Designing an antibody Fv against a RelE/ParE family toxin

The surface this binder covers consists of helices rich in nonpolar side chains, a short strand bearing aromatic rings, and neighboring loops that carry arginines. It belongs to a type II toxin-antitoxin system RelE/ParE family toxin from Hyphomicrobiales. Every structure here is predicted, and every verdict on binding is computed from those structures, with nothing measured.

Target sequence: MKRRSIIYAPAAGDDLDWIYDTIAQAGTPAIASGFEQSIRAFCEGLEYGAERGTLHSELRQGLRTIGFARRVTVAFTVEDRRVVILRIFYGGRDWEADFG

Starting antibody Fv: VH: EVQLVQSGAEVKKPGESLKISCKGSGYTFTSYLIGWVRQMPGKGLEWMGIIYPANSDTRYSPSFQGQVTISADKSITTAYLQWSSLKASDTAMYYCARTDSLFPYDYWGQGTLVTVSS VL: DIVMTQTPLSSPVTLGQPASISCRSSQSLSGRFGDIFLSWLQQRPGQPPRLLIYDGSDRASGVPDRFSGSGAGTDFTLKISRVEAEDVGVYYCMQNLQAPHTFGGGTKVEIK

A model of the two together, with the target as the first chain:
């Protein structure tokens, strides 16, 4: 399998910050930290076999999404040497609107 | 199958201590919060607080802060609600429930009736 | 604290007729990603509460499709399209956007 670097776009970083804050506000900082770390670990696992998930070229050229932990949708693109994590949606049924 | 099984009914006098339990099974106990909810006779539901059993981090409702202790022993998948000195006004049904931010309060214990009377 | 205001206090309903329960929050329960941190619980007589609806409109496992949730922002509705005898009980809205998690005052549904 081809190995690729994982790059987080600024919007994905903002998404993670919001996810952390929301979970910590409703519950505890410890559960928020653990969940954020699990999202990051999942995204970093895309360094091998990155051509996964569902292709949504109708929304954006090369856009892919993949589900994680029934709560998260990771939106990303696959380049020759890297995977760009564009957005990380938490819960979000209407994630498609962010690309339309 | 997810279950939360609570300890049996308690009859106590004012000033006595009490610790009631909520044992979880059928899921990864340390992956969810456990919430405690009070229901006074004939009244609605009141949120008491939550615990993250993985590290025992807790959050209390302001109304219950300092009035009760919420704890957990993850080695036996059990959460606890505890009073050091019961009052007659503590007479109520107490529920535990499993929760997280996207699937809140999806499984409930059967309740523990606590009666405090002279 | 987010205040949850629920109406009516009591909803006597003829068997087979619809029921509608309103819940209002003191601030928006909408999240960044379109989620709604609003749930509906059912408590039948002598039983613990049961999750009916989460995320504003999603039915929990095993909940019949005659139950539906709607609303956004601060105004939410639970509807029962055709009330059955087993639907007798008290219904609570609750929010879990932030601690303390808070409940509405409850609505008693009963057959008249």
């Amino acid at each position: 399998m081809k190995r690729r670097s994982i790059i987080y776009a600024p919007a994905a970083g903002d998404d993670l910050d919001w996810i952390y804050d929301t979970i910590a506000q409703a519950g505890t900082p410890a559960i928020a930290s653990g969940f954020e770390q699990s999202i990051r670990a999942f995204c970093e696992g895309l360094e091998y076999g990155a051509e996964r998930g569902t292709l949504h070229s109708e929304l954006r050229q090369g856009l892919r999404t993949i589900g994680f932990a029934r709560r998260v949708t990771v939106a990303f693109t696959v380049e020759d040497r890297r995977v760009v994590i564009l957005r990380i949606f938490y819960g979000g049924r209407d994630w498609e609107a962010d690309f339309g | 199958e997810v279950q939360l099984v609570q300890s049996g009914a308690e009859v106590k006098k004012p000033g006595e201590s009490l610790k009631i339990s909520c044992k979880g099974s059928g899921y990864t106990f340390t992956s969810y919060l456990i919430g405690w909810v009070r229901q006074m006779p004939g009244k609605g539901l009141e949120w008491m607080g939550i615990i993250y059993p993985a590290n025992s981090d807790t959050r209390y409702s302001p109304s219950f802060q300092g009035q009760v202790t919420i704890s957990a022993d993850k080695s036996i998948t059990t959460a606890y609600l505890q009073w050091s000195s019961l009052k007659a006004s503590d007479t109520a049904m107490y529920y535990c429930a499993r929760t997280d931010s996207l699937f809140p309060y999806d499984y409930w214990g059967q309740g523990t009736l606590v009666t405090v009377s002279s | 604290d987010i205040v949850m205001t629920q109406t009516p206090l009591s909803s006597p309903v003829t068997l087979g007729q619809p029921a509608s329960i309103s819940c209002r929050s003191s601030q928006s329960l909408s999240g960044r990603f379109g989620d709604i941190f609003l749930s509906w619980l059912q408590q039948r007589p002598g039983q613990p509460p049961r999750l009916l609806i989460y995320d504003g409109s999603d039915r929990a496992s095993g909940v019949p499709d005659r139950f539906s949730g709607s609303g956004a922002g601060t105004d939410f509705t639970l509807k029962i399209s055709r009330v059955e005898a087993e639907d007798v009980g008290v219904y609570y809205c609750m929010q879990n956007l932030q601690a303390p998690h808070t409940f509405g005052g409850g609505t008693k549904v009963e057959i008249k």

Numbering is sequential along each chain. Binder residues are always marked heavy or light, and all others are the target's. At the outset, heavy CDR-H1 and CDR-H2 meet the region around Ile31, CDR-H3 reaches Arg71 and Tyr90, and light CDR-L1 lies across Asp15, Trp18 and the strand. Each variant is made from the incumbent, the best design so far, and compared with it.

1. What happens on mutating light glycine 31 to tryptophan and light arginine 32 to tryptophan? The variant ranks far worse. In the incumbent, light Gly31 grazes Trp18, while light Arg32 rests against Asp14 and Trp18 and forms a salt bridge with Asp15. The variant cannot be placed reliably on the target, so its contacts are unknown. Crowding by the large rings and loss of the charge pair are both plausible causes.

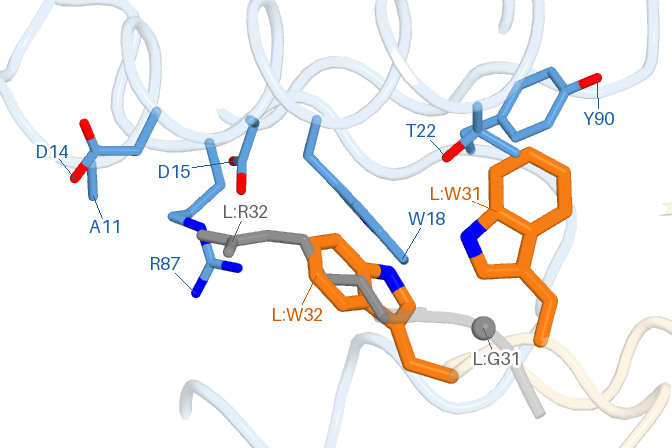
Light glycine 31 and arginine 32 to tryptophan, near the target's Asp14, Asp15 and Trp18, with old side chains gray, new ones orange and target residues blue. In every panel, a dashed line is a polar contact in that particular model; some don't hold up in repeat predictions, and the text doesn't count them.

2. How does light phenylalanine 33 to histidine fare? It is predicted to be tolerated, and the incumbent stays. The phenyl ring contacts Asp15, Trp18, Ile19 and the strand from Ile88 to Tyr90. The more polar histidine lies against Phe89 and Gly92, makes backbone hydrogen bonds with Arg93 and Asp94, and hydrogen-bonds to Asp98, while light Phe37 gains contact with Thr22. These interactions may offset the lost nonpolar contact.

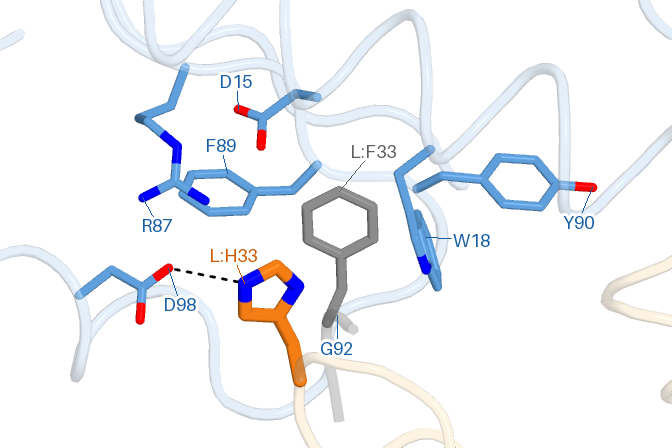
Light phenylalanine 33 to histidine, with the target's Trp18, Phe89, Gly92 and Asp98.

3. What comes of heavy tyrosine 52 to aspartate together with heavy proline 104 to tryptophan? The pair is predicted to boost binding and is carried forward in a new incumbent. The CDR-H2 tyrosine covers Ala30 and Ile31, whereas aspartate keeps only Ile31. In CDR-H3, proline has no consistent contact and tryptophan just brushes Arg71. Nearby, heavy Ser101 gains contact with Phe35 and a backbone hydrogen bond to Tyr90, and heavy Arg59 replaces heavy Ile50 against Gly27. The benefit may come from the loops resettling, but neither mutation can be credited alone.

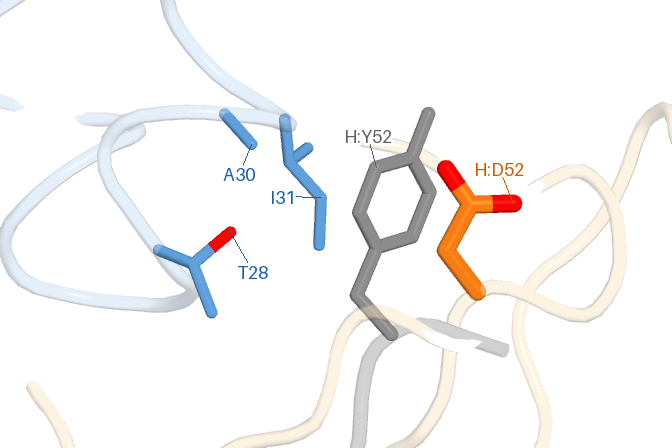
Heavy tyrosine 52 to aspartate, beside the target's Thr28, Ala30 and Ile31.

4. Where does heavy tyrosine 32 to glutamate, paired with heavy leucine 33 to tryptophan, leave the design? It is inferior by the score. Heavy Tyr32 has a faint contact with Arg70, and glutamate forms no lasting one despite its complementary charge. Tryptophan sits against Ile31 just as leucine does, so its bulk brings no new partner. These small contact changes do not reveal which mutation is responsible.

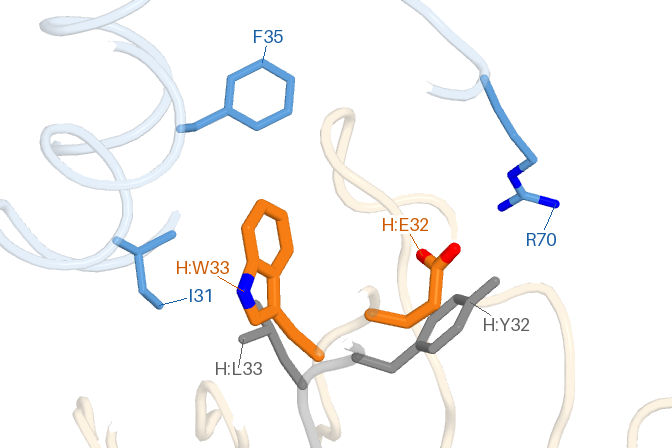
Heavy tyrosine 32 to glutamate and leucine 33 to tryptophan, with the target's Ile31, Phe35 and Arg70.

5. How does CDR-H3 respond to heavy aspartate 100 to serine and heavy phenylalanine 103 to isoleucine? The combination is predicted to be severely damaging. Serine gives up the aspartate's salt bridge, made with Arg70 in this incumbent. Phenylalanine covers Ile23, Ala26 and Gly27, but isoleucine only skims Arg70 and Arg71. Heavy Leu102 loses Tyr90 while gaining Phe35, and light Asp55 loses its salt bridge with Arg93. Removing a charge pair and a nonpolar contact together probably unsettles the loop's fit.

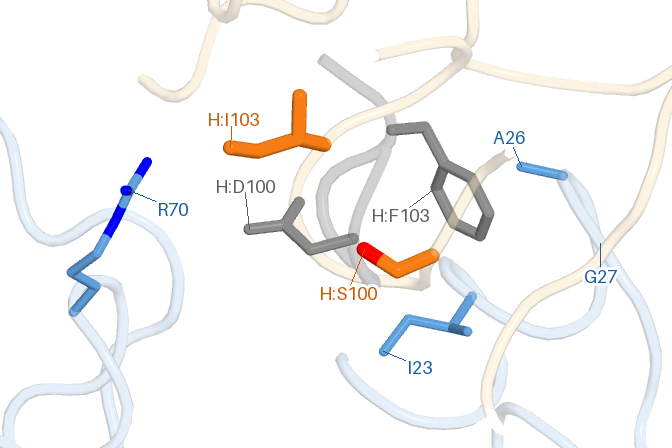
Heavy aspartate 100 to serine and phenylalanine 103 to isoleucine, with the target's Ile23, Ala26, Gly27 and Arg70.

6. What does light glutamine 98 to tryptophan do? It ranks about level with the incumbent and is not kept. Either side chain at this CDR-L3 position leans on Gln25, so the larger ring finds no additional partner. Light Leu97 gains a backbone hydrogen bond to Gln25, with no evident benefit.

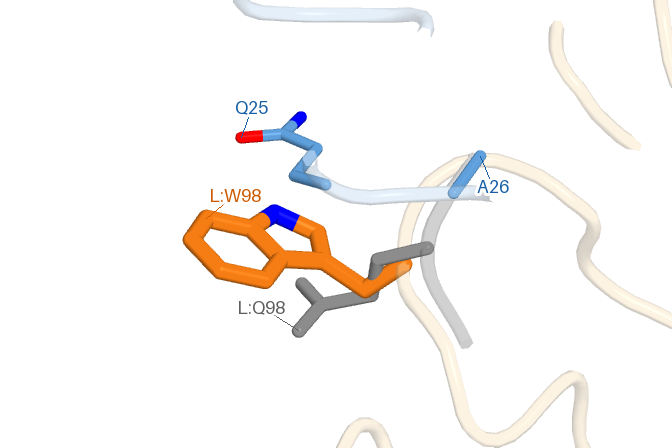
Light glutamine 98 to tryptophan, beside the target's Gln25 and Ala26.

7. What follows from heavy aspartate 106 to asparagine with light arginine 32 to asparagine? Together they are expected to hurt. The heavy mutation removes a marginal contact with Arg70. Light Asn32 still meets Trp18 but lacks the arginine's contact with Asp14 and salt bridge with Asp15, and light Phe33 also leaves Asp15. A long, positive side chain seems suited to this acidic spot, although its effect is not isolated and heavy-chain contacts with Ile31 and Gly27 also disappear.

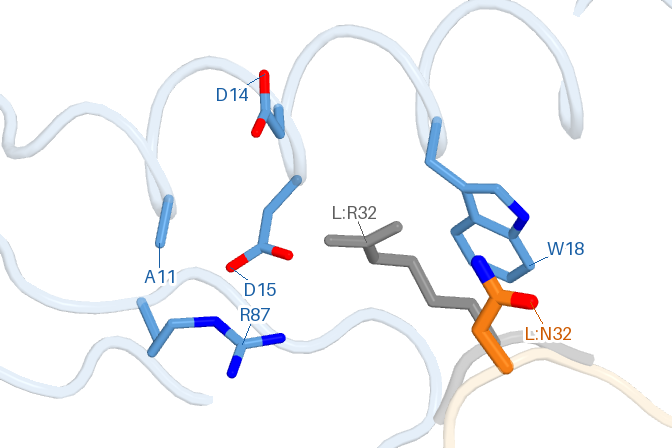
Light arginine 32 to asparagine, with the target's Asp14, Asp15 and Trp18.

8. How does light tyrosine 54 to arginine, in the framework, compare? The ranking is essentially unchanged, so the incumbent stands. Tyrosine only grazes Arg71, and arginine, which shares that residue's charge, finds no stable partner. Heavy Ser101 gains a hydrogen bond to Arg71, perhaps balancing contacts lost elsewhere with Ile31, Gly27 and Gly91.

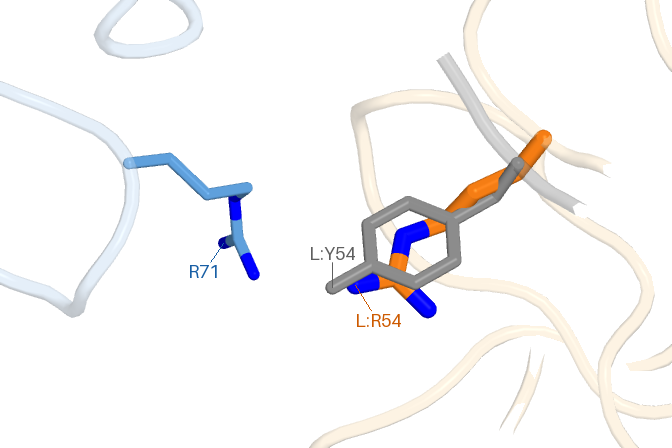
Light tyrosine 54 to arginine, near the target's Arg71.

9. What is the effect of heavy serine 101 to methionine? It is predicted to be advantageous, and this variant becomes the incumbent. Methionine keeps the serine's contact with Phe35 and its backbone hydrogen bond to Tyr90, and extends to Ile31. A flexible, nonpolar side chain probably fills this hydrophobic patch better than a short hydroxyl-bearing one. Neighboring heavy Asp100 also gains a salt bridge with Arg71.

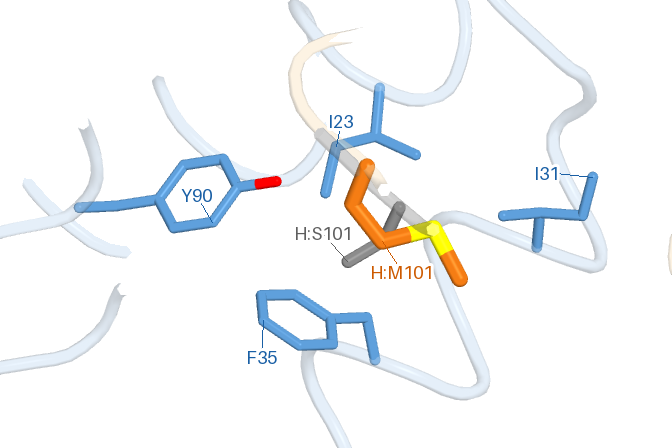
Heavy serine 101 to methionine, among the target's Ile23, Ile31, Phe35 and Tyr90.

10. What about light phenylalanine 33 to asparagine alongside light leucine 97 to aspartate? This pair is predicted to diminish binding. Asparagine retains Phe89 and adds a backbone hydrogen bond with Asp94, but abandons Asp15, Trp18, Ile19 and Tyr90. Aspartate hydrogen-bonds to Gln25, which leucine hardly reaches, while heavy Asp100 loses its bridge to Arg71. Since histidine is tolerated at light position 33, losing the ring altogether may matter, though the aspartate could also be at fault.

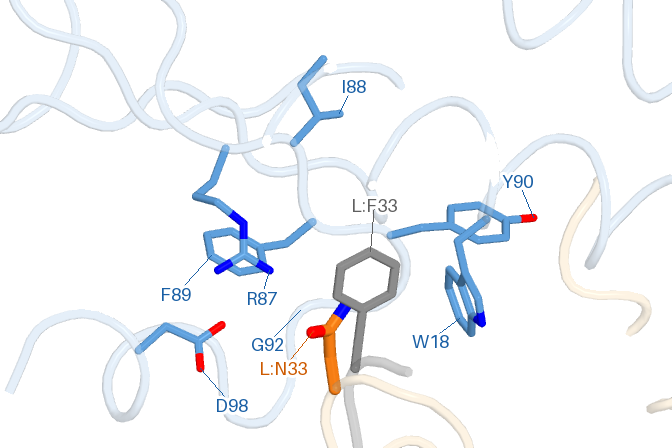
Light phenylalanine 33 to asparagine, with the target's Trp18, Phe89 and Tyr90.

11. How does heavy leucine 33 to arginine turn out? It ranks worse than the incumbent. Both residues lie against Ile31, so the contacts alone do not explain the drop. Holding a charge next to a hydrocarbon side chain may be costly, and a preference for something compact and nonpolar would also fit the earlier variant with tryptophan here.

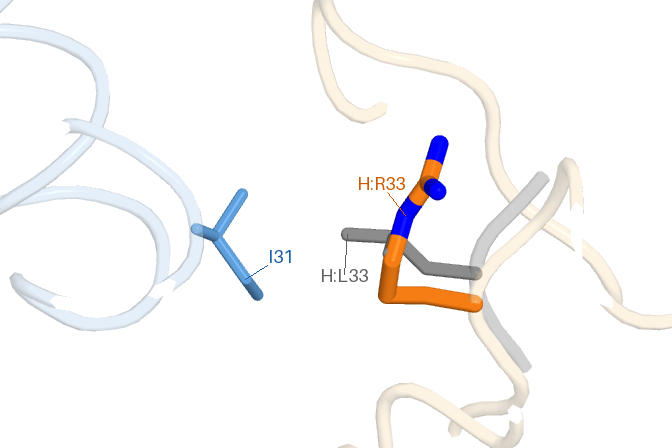
Heavy leucine 33 to arginine, beside the target's Ile31.

12. What does light aspartate 35 to serine bring to CDR-L1? It is expected to make little difference and is not adopted. Aspartate contacts Gly91 and hydrogen-bonds to the backbone of Gly92, whereas serine merely skims Tyr90 through Gly92. The bridge from heavy Asp100 to Arg71 also lapses, as do some light-chain contacts with Asp14 and Asp15. The aspartate's hydrogen bond therefore appears dispensable.

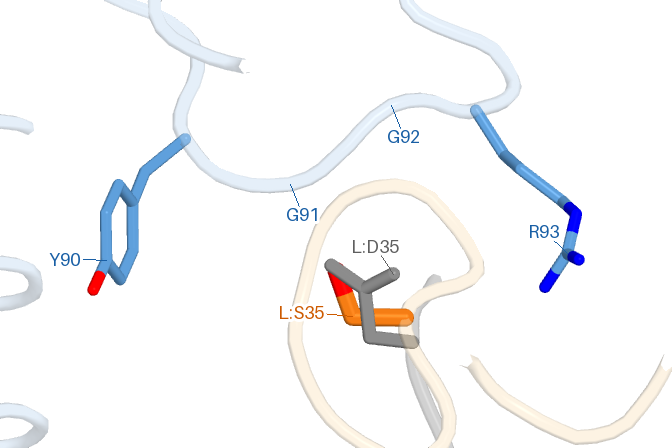
Light aspartate 35 to serine, along the target's Tyr90, Gly91, Gly92 and Arg93.

13. And light aspartate 35 to leucine? This variant is superior by the score and takes over as incumbent. Leucine forgoes the hydrogen bond to Gly92, keeps Gly91, and adds contacts with Trp18 and Tyr90. Covering those aromatic residues with a nonpolar side chain is the likely gain, one that serine cannot supply. Elsewhere, heavy Asp57 reaches Ala30, light Arg32 switches to a hydrogen bond with the backbone of Asp14, and light Phe33 lets go of Ile19.

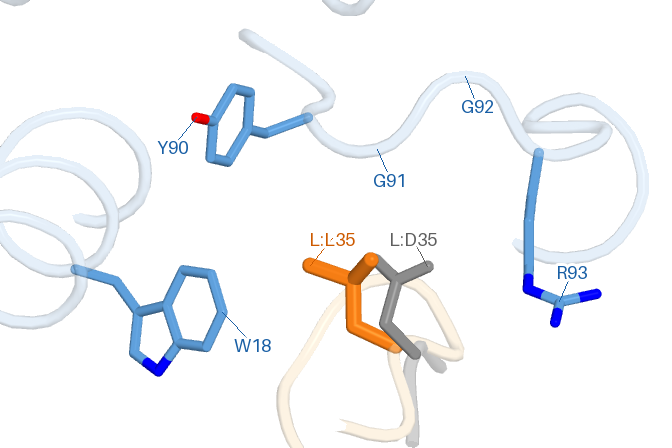
Light aspartate 35 to leucine, with the target's Trp18, Tyr90 and Gly91.

14. What results from light serine 57 to tryptophan in CDR-L2? The mutation is predicted to be neutral, leaving the incumbent in place. Serine scarcely reaches Arg93, while tryptophan lies against it, and heavy Asp100 gains a salt bridge with Arg70. Aromatic rings often pair well with arginine, and the contacts do not show why no advantage follows.

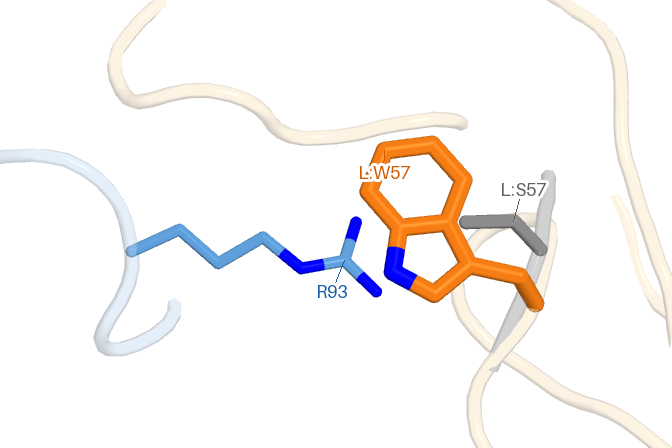
Light serine 57 to tryptophan, next to the target's Arg93.

15. Does light aspartate 58 to glutamate alter the ranking? It stays about the same, and aspartate is retained. Both acids form a salt bridge from CDR-L2 to Arg93, suggesting that this pairing accommodates either length. An added bridge from heavy Asp100 to Arg70 again brings no clear gain.

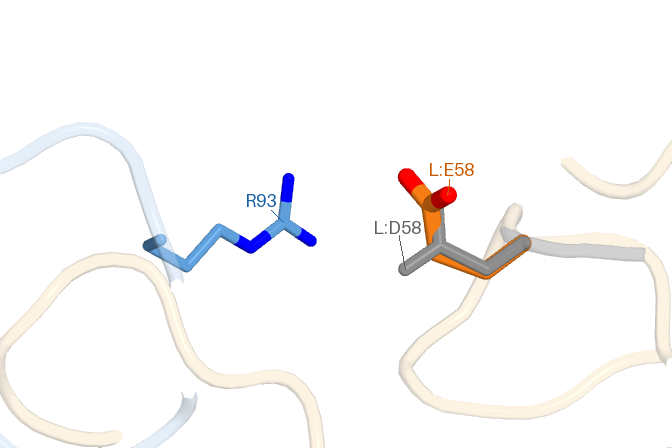
Light aspartate 58 to glutamate, with the target's Arg93.

16. How is light leucine 97 to glutamine received? It is predicted to be tolerated, without displacing the incumbent. Both side chains make only glancing contact with Thr22, Gln25 and Ala26, which may be why the added polarity matters little. Light Leu35 loses contact with Gly91 at no apparent cost.

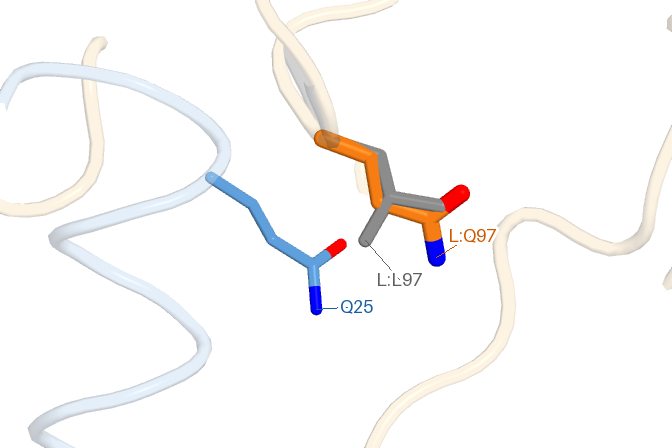
Light leucine 97 to glutamine, near the target's Gln25.

17. What happens with heavy phenylalanine 103 to leucine? The variant ranks on a par with the incumbent, which remains. Phenylalanine covers Ile23, Ala26 and Gly27, while leucine turns to Arg71, Tyr90 and Gly91. Heavy Leu102 gives up Arg71 and Tyr90 and heavy Met101 leaves Ile31, but heavy Ser31 and heavy Asp100 both engage Arg70. The loop seems to find a comparable arrangement, so loss of the ring alone is unlikely to explain the steep fall in variant 5.

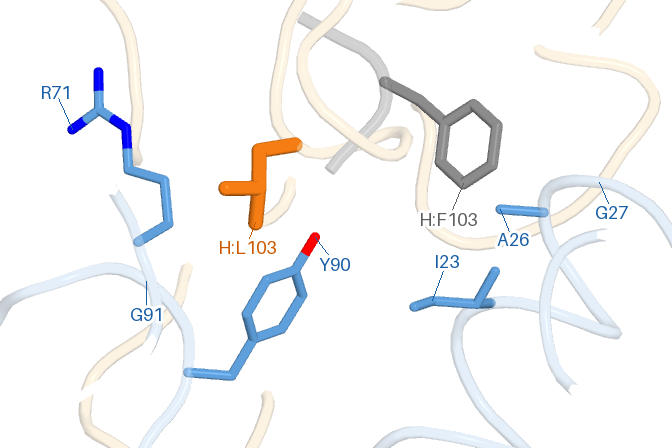
Heavy phenylalanine 103 to leucine, with the target's Ile23, Ala26, Arg71 and Tyr90.

The best design overall is variant 13, which ranks far better than the start and has a confidently predicted interface. It carries heavy tyrosine 52 to aspartate, heavy serine 101 to methionine, heavy proline 104 to tryptophan and light aspartate 35 to leucine.

Final sequence: VH: EVQLVQSGAEVKKPGESLKISCKGSGYTFTSYLIGWVRQMPGKGLEWMGIIDPANSDTRYSPSFQGQVTISADKSITTAYLQWSSLKASDTAMYYCARTDMLFWYDYWGQGTLVTVSS VL: DIVMTQTPLSSPVTLGQPASISCRSSQSLSGRFGLIFLSWLQQRPGQPPRLLIYDGSDRASGVPDRFSGSGAGTDFTLKISRVEAEDVGVYYCMQNLQAPHTFGGGTKVEIK

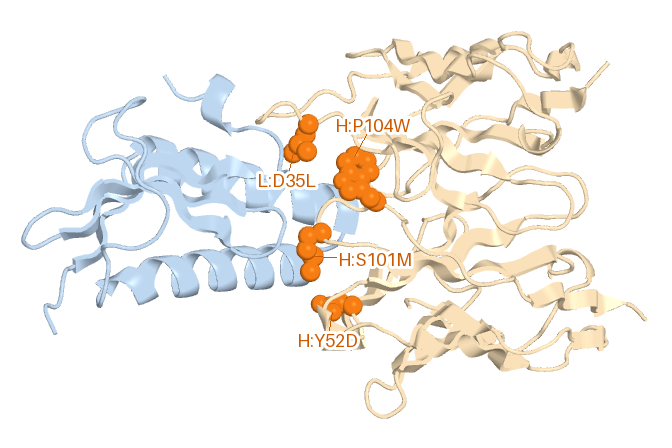
The whole final complex, with the target pale blue, the binder pale orange and side chains that differ from the start as orange spheres.

What does this target want from a binder? The predictions favor nonpolar side chains on its hydrophobic patches. Heavy Met101 spans Ile31 and Phe35, with heavy Leu33 also on Ile31. Light Leu35 covers Trp18 and Tyr90 beside light Phe33, where histidine is an acceptable substitute. Heavy position 103 takes phenylalanine or leucine, and heavy Asp52 and heavy Trp104 are supported only as a pair.

Around these patches, the predictions favor complementary charges: light Arg32 facing Asp15, heavy Asp100 near Arg70 and Arg71, and either acid at light position 58 joining light Asp55 at Arg93. Heavy Arg59, light Ala99 and light His101 hydrogen-bond to the target's backbone between Ala24 and Gly27, though no variant tests them.

The predictions argue against arginine at heavy position 33. They also counsel caution over tryptophan there or at light positions 31 and 32, asparagine at light position 33, and removing the charge of light Arg32 or heavy Asp100, although all of that evidence comes from paired mutations. Extra bulk at light positions 57 and 98 offers no predicted gain. The clearest computed benefits come from replacing a small polar residue with a medium-sized nonpolar one where hydrophobic target surface lies within reach.